Side-chain changes in a nanobody modelled against a RusA family endodeoxyribonuclease

The target is the RusA family crossover junction endodeoxyribonuclease from Pseudoflavonifractor phocaeensis, or possibly one domain of it.

Target sequence: MVEFTVPGIHGKDRPRMTRGGHVYTPKATEDFEAKVQWHFRRAVHGPIVPLEGPVSVTIKAYHPIPRSAPKYKQQAMLSGDLVPLTKPDADNVLKLVLDALNGLAYLDDKQVTRLRYQKRYALEPAVYVRVEEAVREA

Starting nanobody, numbered sequentially along the chain: QVQLQESGGGLVQAGGSLRLSCAASGYTYLITIMGWYRQAPGKEREFVAAILRRGETEYADSVKGRFTISRDNAKNTVYLQMNSLKPEDTAVYYCAALLNTPNAEQYWGQGTQVTVSS

Backbone model:
């Protein structure tokens, strides 16, 4: 089991095209993917050995509390009475994290057979990630 | 092959300053993150600071406010300005670089000794 928290929050943006017709990935996506990989490597004590069997992934996406929101809303966001209905979308964050961990946490994200994703508010945006072998159910 | 060359280590009195440098060469892929780790004798290697290609930084709590990481992308060189040094900062300091390869390859320097005397 490897778990870590990445400062900031970003989702996978769709590839974009230059005026010359070249496809590229936006720079913010590239930066956050690199941060996921860096924090994964910091959390691993020793050589990287990708998981080869079924994998379970847990993600907690912490969206920033708007500083402009009234204090009563900020407190409700901290307590979890209000949950994020804001971007980035869960599927875009998930795609970014799973792609970033290919060849690191597992060989291929097709190995992910169990997934839990939760949105929460926090004072500082972050993405919590846990990767572990999927437990066989009896 | 990527090679990382550290310099700037040495002996300094407590309260003093040092500036470490690490120059990257031999790369064919983009270096996305450069950073510093340190290892004191008998201890595990610990994270010190990192800087993304576009300037975002991260610091270990033990060095915040005393250390500053910076990067010169034209030279692919990372710097660590270490101020208000304490004996607890004594360690071998290792440069690290993360590449944008499919397996996110990471490379290490050979390390430079920093010794802070009381």
């Amino acid at each position: 089991m490897v778990e870590f928290t990445v400062p900031g929050i970003h989702g996978k943006d769709r590839p974009r095209m230059t005026r010359g017709g070249h496809v590229y990935t936006p720079k913010a996506t590239e930066d956050f993917e690199a941060k996921v990989q860096w924090h994964f490597r910091r959390a691993v004590h020793g050589p990287i050995v990708p998981l080869e069997g079924p994998v379970s992934v847990t993600i907690k996406a912490y969206h920033p509390i708007p500083r402009s929101a009234p204090k009563y809303k900020q407190q409700a966001m901290l307590s979890g009475d209000l949950v994020p209905l804001t971007k980035p979308d869960a599927d875009n964050v998930l795609k970014l994290v799973l792609d970033a961990l290919n060849g690191l946490a597992y060989l291929d994200d097709k190995q992910v057979t169990r997934l839990r994703y939760q949105k929460r508010y926090a004072l500082e945006p972050a993405v919590y990630v846990r990767v572990e072998e999927a437990v066989r159910e009896a | 092959q990527v090679q990382l060359q550290e310099s700037g280590g040495g002996l300094v009195q407590a309260g003093g300053s040092l500036r470490l440098s690490c120059a990257a060469s031999g790369y064919t892929y983009l270096i996305t993150i450069m950073g510093w780790y340190r290892q004191a004798p008998g201890k595990e290697r610990e994270f010190v600071a990192a800087i993304l290609r576009r300037g975002e930084t991260e610091y270990a709590d033990s060095v915040k406010g005393r250390f500053t990481i910076s990067r010169d992308n034209a030279k692919n060189t990372v710097y660590l300005q270490m101020n208000s040094l304490k004996p607890e900062d004594t360690a071998v300091y290792y440069c690290a670089a993360l590449l944008n390869t499919p397996n996110a390859e990471q490379y290490w320097g050979q390390g430079t000794q920093v010794t802070v005397s009381s």

Every structure and every effect on binding described here comes from computation, not from experiment.

In the first round, the predicted effect of I33F/L52D on binding, judged against the starting design, is a large reduction. The binder's I33, in CDR1, rests against target A34 and W38, while its L52, in CDR2, lies along target D31 and K35. The variant cannot be placed reliably on the target. Phenylalanine may crowd W38, and aspartate would bring a negative charge up to D31, but the two effects cannot be separated.

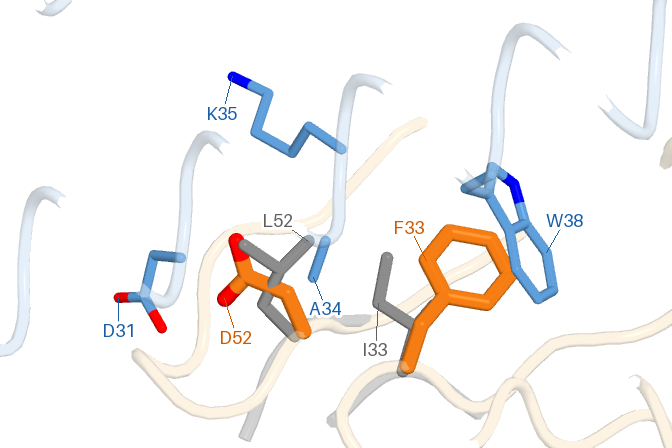
I33F/L52D laid onto the earlier pose near target D31, A34, K35 and W38, with old side chains gray, new ones orange and target residues blue. Throughout, dashed lines are the polar contacts of just the one model drawn; the text goes by what most predictions agree on, which may be fewer bonds.

For the binder in complex with the target, I33Y/E58H is predicted to reduce affinity sharply. Again there is no dependable model of the complex. Tyrosine adds bulk where I33 meets target W38, and histidine replaces a CDR2 glutamate that hydrogen-bonds to target H39 and forms a salt bridge with R42. Either could be responsible.

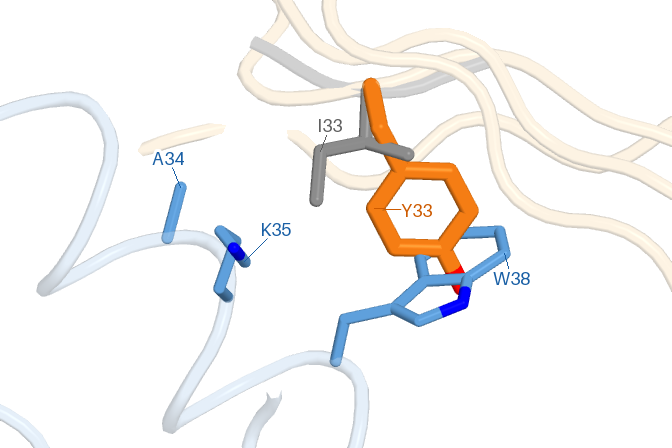
I33Y laid onto the earlier pose, with target A34, K35 and W38.

Carrying I33M/E56T, the binder is predicted to interact far more weakly than the starting design, which is still the incumbent. Its placement is uncertain. Methionine keeps position 33 hydrophobic but gives up the branched shape of isoleucine, and threonine cannot reproduce the salt bridge from E56, in CDR2, to target K35. Every change at 33 so far has come with a partner, so its own cost is unknown.

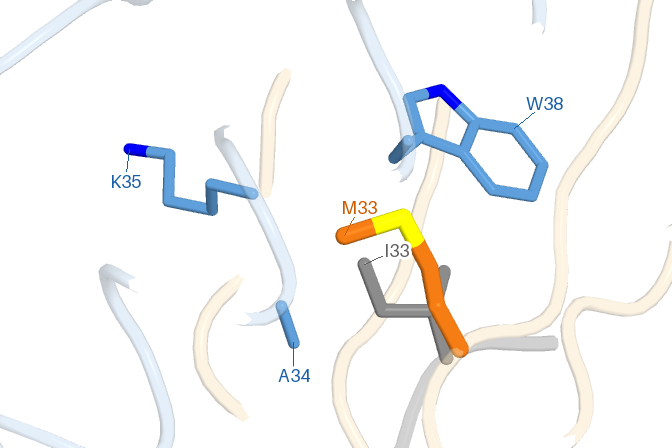
I33M beside target A34, K35 and W38.

The computed effect of A96S is a large loss of binding. A96, at the base of CDR3, only grazes target W38, and with serine there the binder finds no convincing position. A hydroxyl may be unwelcome beside the tryptophan ring, though so light a contact hardly explains a loss this large.

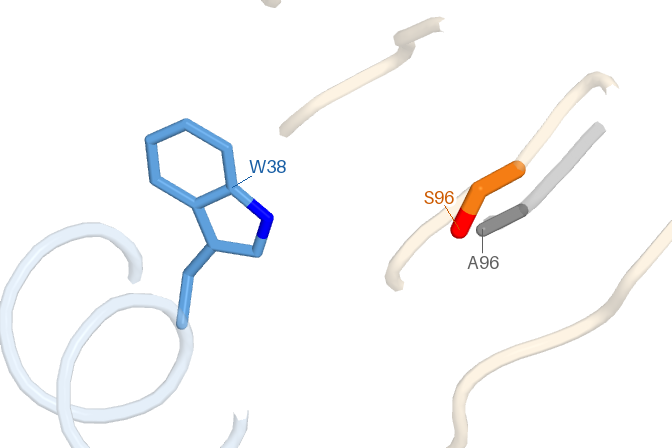
A96S beside target W38.

R54W, in the next round, is predicted to be a strongly affinity-reducing change. The binder's R54, in CDR2, forms salt bridges with target E30 and D31, although it also lies close to the like charge of K27. Tryptophan leaves the binding mode unresolved. I infer that a large, neutral ring is a poor substitute on this charged stretch of helix.

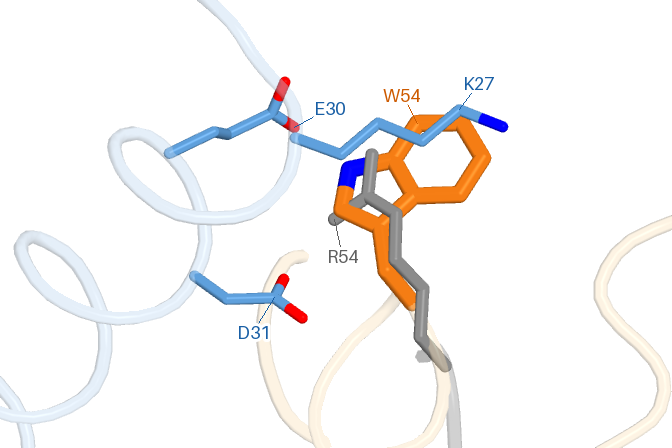
R54W with target K27, E30 and D31.

With L52Y/A104D, the modelled interaction is far weaker than the incumbent's. No trustworthy pose emerges. Tyrosine may be too large for the space L52 fills between target D31 and K35. In CDR3, A104 sits against target Q37 and hydrogen-bonds to R41 through its backbone, an approach that may leave little room for a carboxylate. Neither change is tested alone.

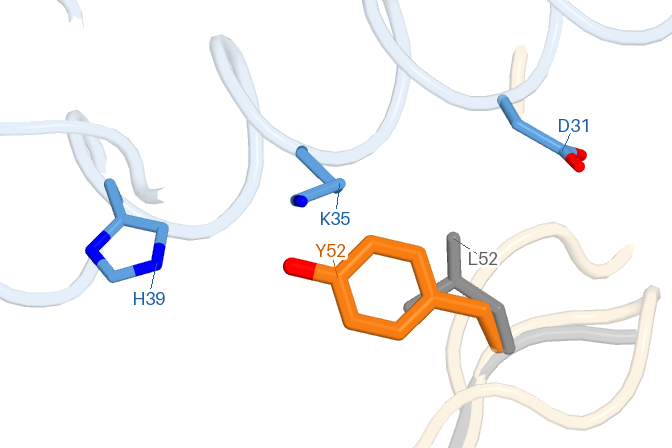
L52Y laid onto the earlier pose, with target D31, K35 and H39.

The predicted effect of P102N, judged against the incumbent, is an improvement. This CDR3 proline only brushes the target's own N102, and the new asparagine makes no lasting contact, so the benefit looks indirect. Elsewhere, binder L98 reaches target Q37, T101 reaches E33, and R53 forms a salt bridge with D31. R54 loses its pairing with E30 but escapes the repulsion of K27. Removing proline may let the loop relax and the binder reseat. P102N is carried forward.

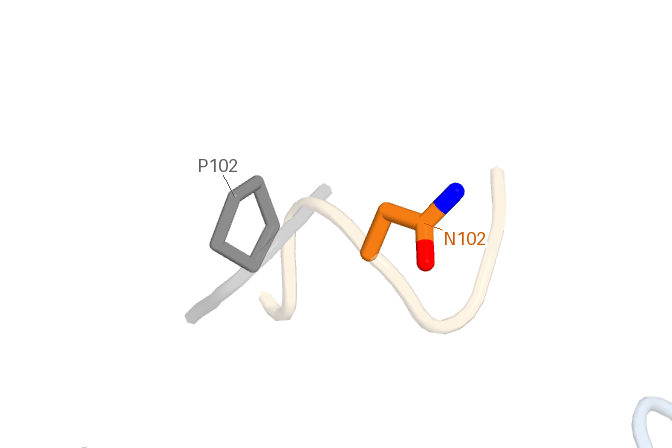
P102N, with no target residue close enough to be drawn.

On this new background, T32R is predicted to lower affinity greatly. In the starting model, T32 of CDR1 lies against the small target residue A34. The arginine variant has no well-defined pose. Target E30 and D31 are nearby and might seem inviting, but a long, charged side chain probably does not fit where threonine did.

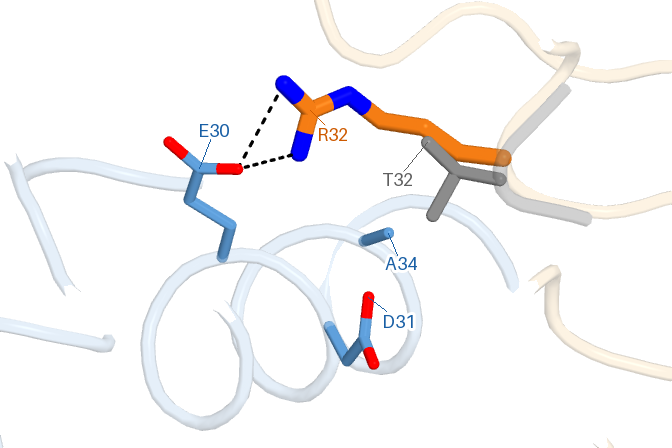
T32R with target E30, D31 and A34.

Carrying G35I/E56Q, the binder is expected to hold the target far less well than the incumbent does. The model settles on no clear arrangement. Binder G35, in CDR1, lies just within reach of target W38, and isoleucine could take up room that the ring needs. Glutamine at 56 keeps the length of glutamate but loses the charge that pairs with target K35. The cause could be either or both.

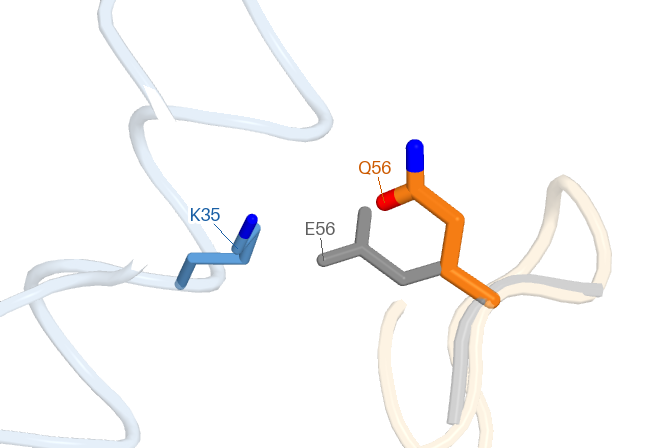
E56Q laid onto the earlier pose, with target K35.

The computed effect of L98N on binding is a large reduction. L98, in CDR3, presses against target Q37 and W38, and without it the complex cannot be modelled with confidence. Asparagine is not much smaller than leucine but is polar, which suggests that this position needs to offer the tryptophan a hydrophobic surface.

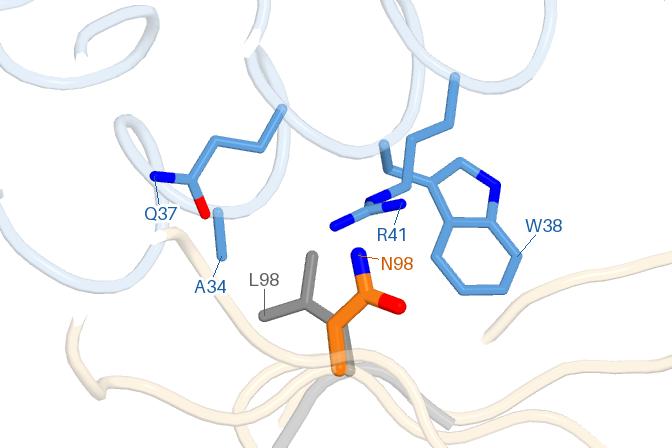
L98N among target A34, Q37, W38 and R41.

In the complex, A50Y/E58W is predicted to enhance affinity. A50, in CDR2, touched only target W38, whereas tyrosine extends across K35, W38 and H39 and hydrogen-bonds to H39. W58 gives up the glutamate's bonds to H39 and R42 and lies against target P7 and H39 instead. Binder Y37 also gains a hydrogen bond to W38, and A96 moves into firmer contact with it. The rings appear to fill unused space, with Y50 taking over as the polar partner of H39. They share the credit, and both join the incumbent.

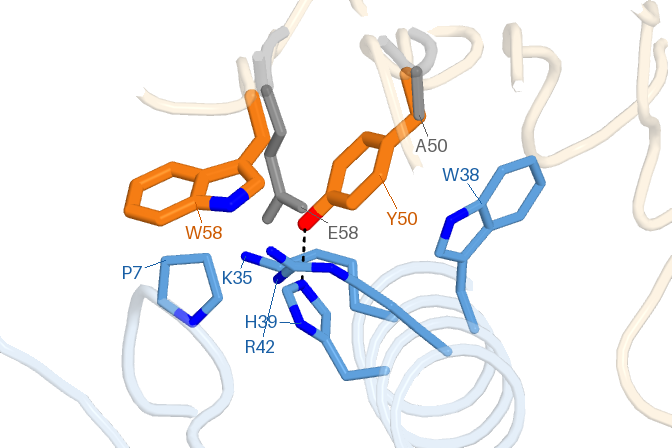
A50Y/E58W with target P7, K35, W38, H39 and R42.

With R54H, the predicted interaction roughly matches the incumbent's. The arginine's salt bridge to target D31 gives way to a hydrogen bond and close contact from histidine. Taken with the tryptophan result, this suggests that a full positive charge is dispensable here if a compact polar group still engages D31. The incumbent keeps R54.

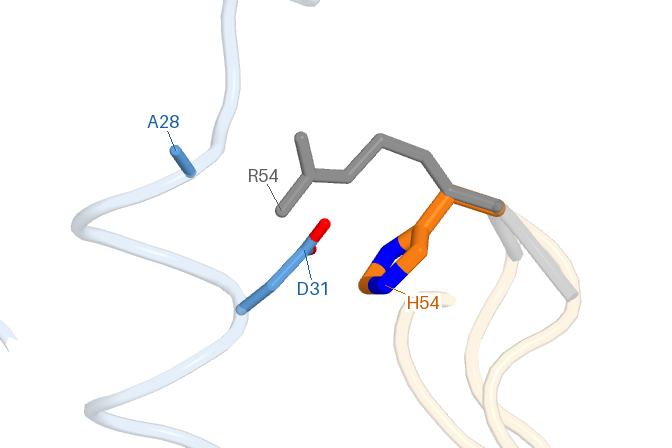
R54H with target A28 and D31.

The modelled effect of R53F is a reduction in binding. In the incumbent, this CDR2 arginine forms salt bridges with target E30 and D31. Phenylalanine lies against target T25 and P26 instead, and binder R54 comes into contact with K27. The new nonpolar contacts apparently do not repay the lost charge pairing.

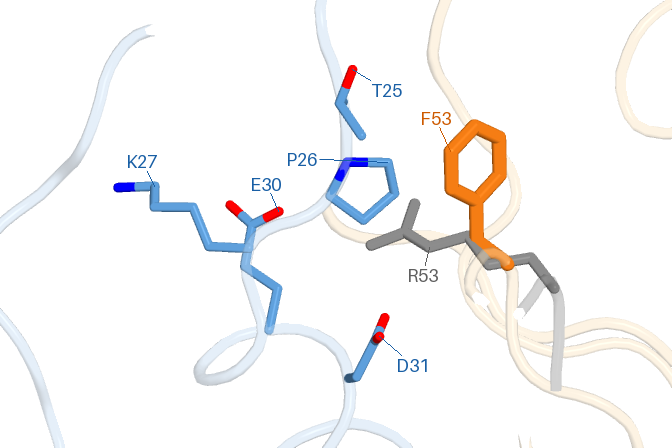
R53F with target T25, P26, K27, E30 and D31.

L52V/R54H is predicted to be an affinity-enhancing change. Valine keeps the leucine's contacts with target D31 and K35, while H54 hydrogen-bonds to D31 and rests against K27. Binder R53 lets go of D31 and settles against E30. Across the interface, T101 loses touch with target E33 and A34, but L98 reaches R41 and the backbone of N103 hydrogen-bonds to it. Since R54H alone was neutral, the gain probably comes from valine or from the combination, perhaps because a shorter side chain lets the binder seat better. Both changes are kept.

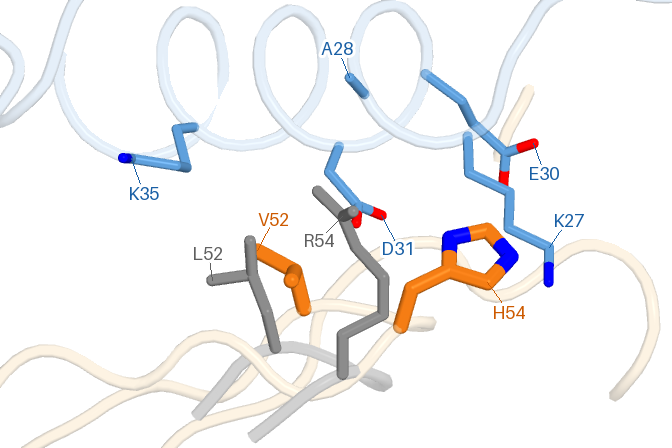
L52V/R54H with target K27, A28, E30, D31 and K35.

Carrying Y50F/R53F, the binder forms a far weaker predicted interaction than the incumbent. Its position on the target becomes uncertain. Phenylalanine at 50 lacks the hydroxyl that bonds to target H39, and at 53 it cannot pair with E30. R53F alone did less harm on the previous background, which hints that the hydroxyl matters without proving it.

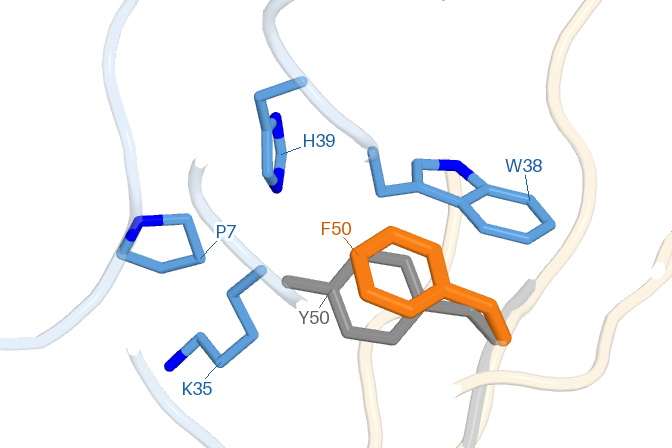
Y50F laid onto the earlier pose, with target P7, K35, W38 and H39.

The predicted effect of G35K/H54M is a large drop in binding. There is no reliable pose to inspect. Lysine at binder position 35 would force a long, charged chain into the space beside target W38, and methionine cannot replace the histidine's hydrogen bond to D31. Both are plausible causes.

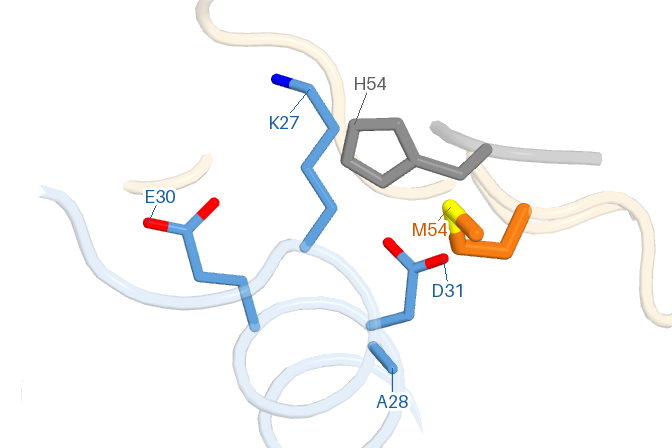
H54M with target K27, A28, E30 and D31.

For the modelled complex, Y50A/A104G reduces affinity greatly. Here the losses can be traced. Alanine at 50 retains only a glancing contact with target W38 and abandons K35 and H39. Glycine at 104 preserves the backbone bond to target R41 but no longer touches Q37 or L104. Binder F47 also loses W38, and L98 loses Q37. Renewed contacts from T32 to target A34 and from R53 to D31 do not compensate. Both truncations strip away packing, so I would not blame either alone.

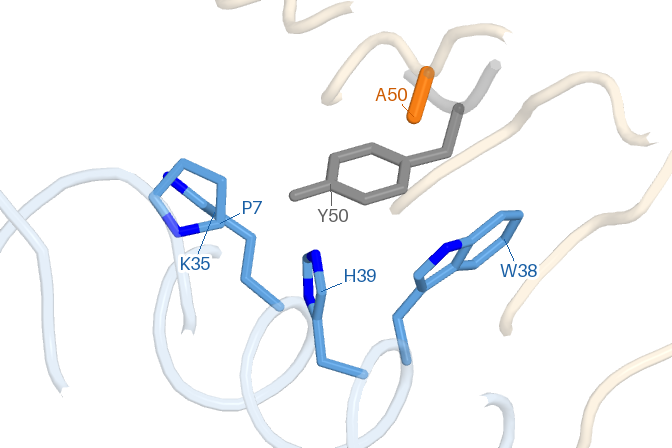
Y50A with target P7, K35, W38 and H39.

With Q106N, the computed interaction is weaker than the incumbent's. Q106, in CDR3, lies against target R41, and asparagine, one methylene shorter, only skims R41 and W38. The loss spreads, as binder Y37 gives up its hydrogen bond to W38, A96 eases away from that ring, and L98 loses R41. The reach of glutamine seems to help hold this side of the interface in place.

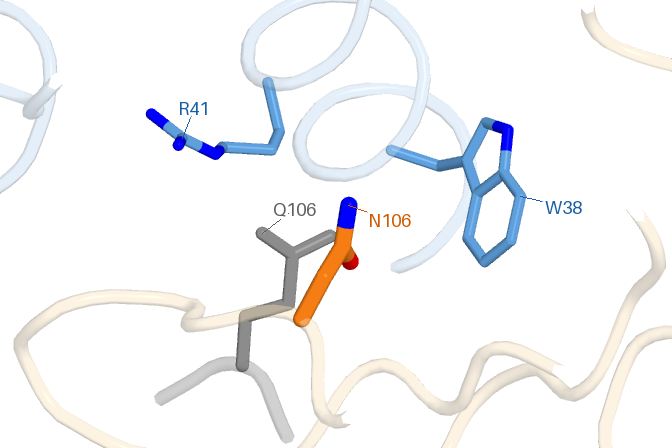
Q106N with target W38 and R41.

The best design overall therefore carries A50Y/L52V/R54H/E58W/P102N. It is predicted to bind far better than the start, and its interface is modelled with confidence.

Final sequence: QVQLQESGGGLVQAGGSLRLSCAASGYTYLITIMGWYRQAPGKEREFVAYIVRHGETWYADSVKGRFTISRDNAKNTVYLQMNSLKPEDTAVYYCAALLNTNNAEQYWGQGTQVTVSS

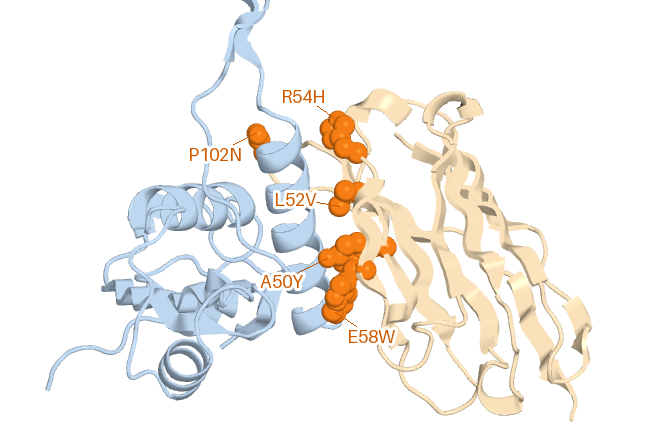
The whole final complex, with the target pale blue, the binder pale orange and the side chains that differ from the start as orange spheres.

What the predictions favor against this target is a close, largely hydrophobic fit around its W38, flanked by polar contacts along the same helix. Binder I33, framework Y37 and F47, Y50, A96 and L98 surround that tryptophan, and Y37 hydrogen-bonds to it. Aromatic bulk is favored at 50 and 58 together, with tyrosine bonding to target H39 and tryptophan covering P7, H39 and R42.

Toward the acidic end of the helix, the models prefer arginine at binder 53 for target E30, a small branched residue at 52, and histidine at 54 for D31. Glutamate at 56 pairs with target K35. At the other end, target R41 is met by L98, the backbone of N103 and A104, and a full-length glutamine at 106. Binder position 102 does better as asparagine than as proline, despite making no steady contact.

The clearest things to avoid, from single changes, are polar replacements at 96 and 98, arginine at 32, large aromatics at 53 or 54, and a shorter side chain at 106. Replacing I33, enlarging G35, neutralizing E56, putting aspartate or tyrosine at 52, and altering Y50 or A104 also go with large predicted losses, but only in combination, so those warnings are less certain.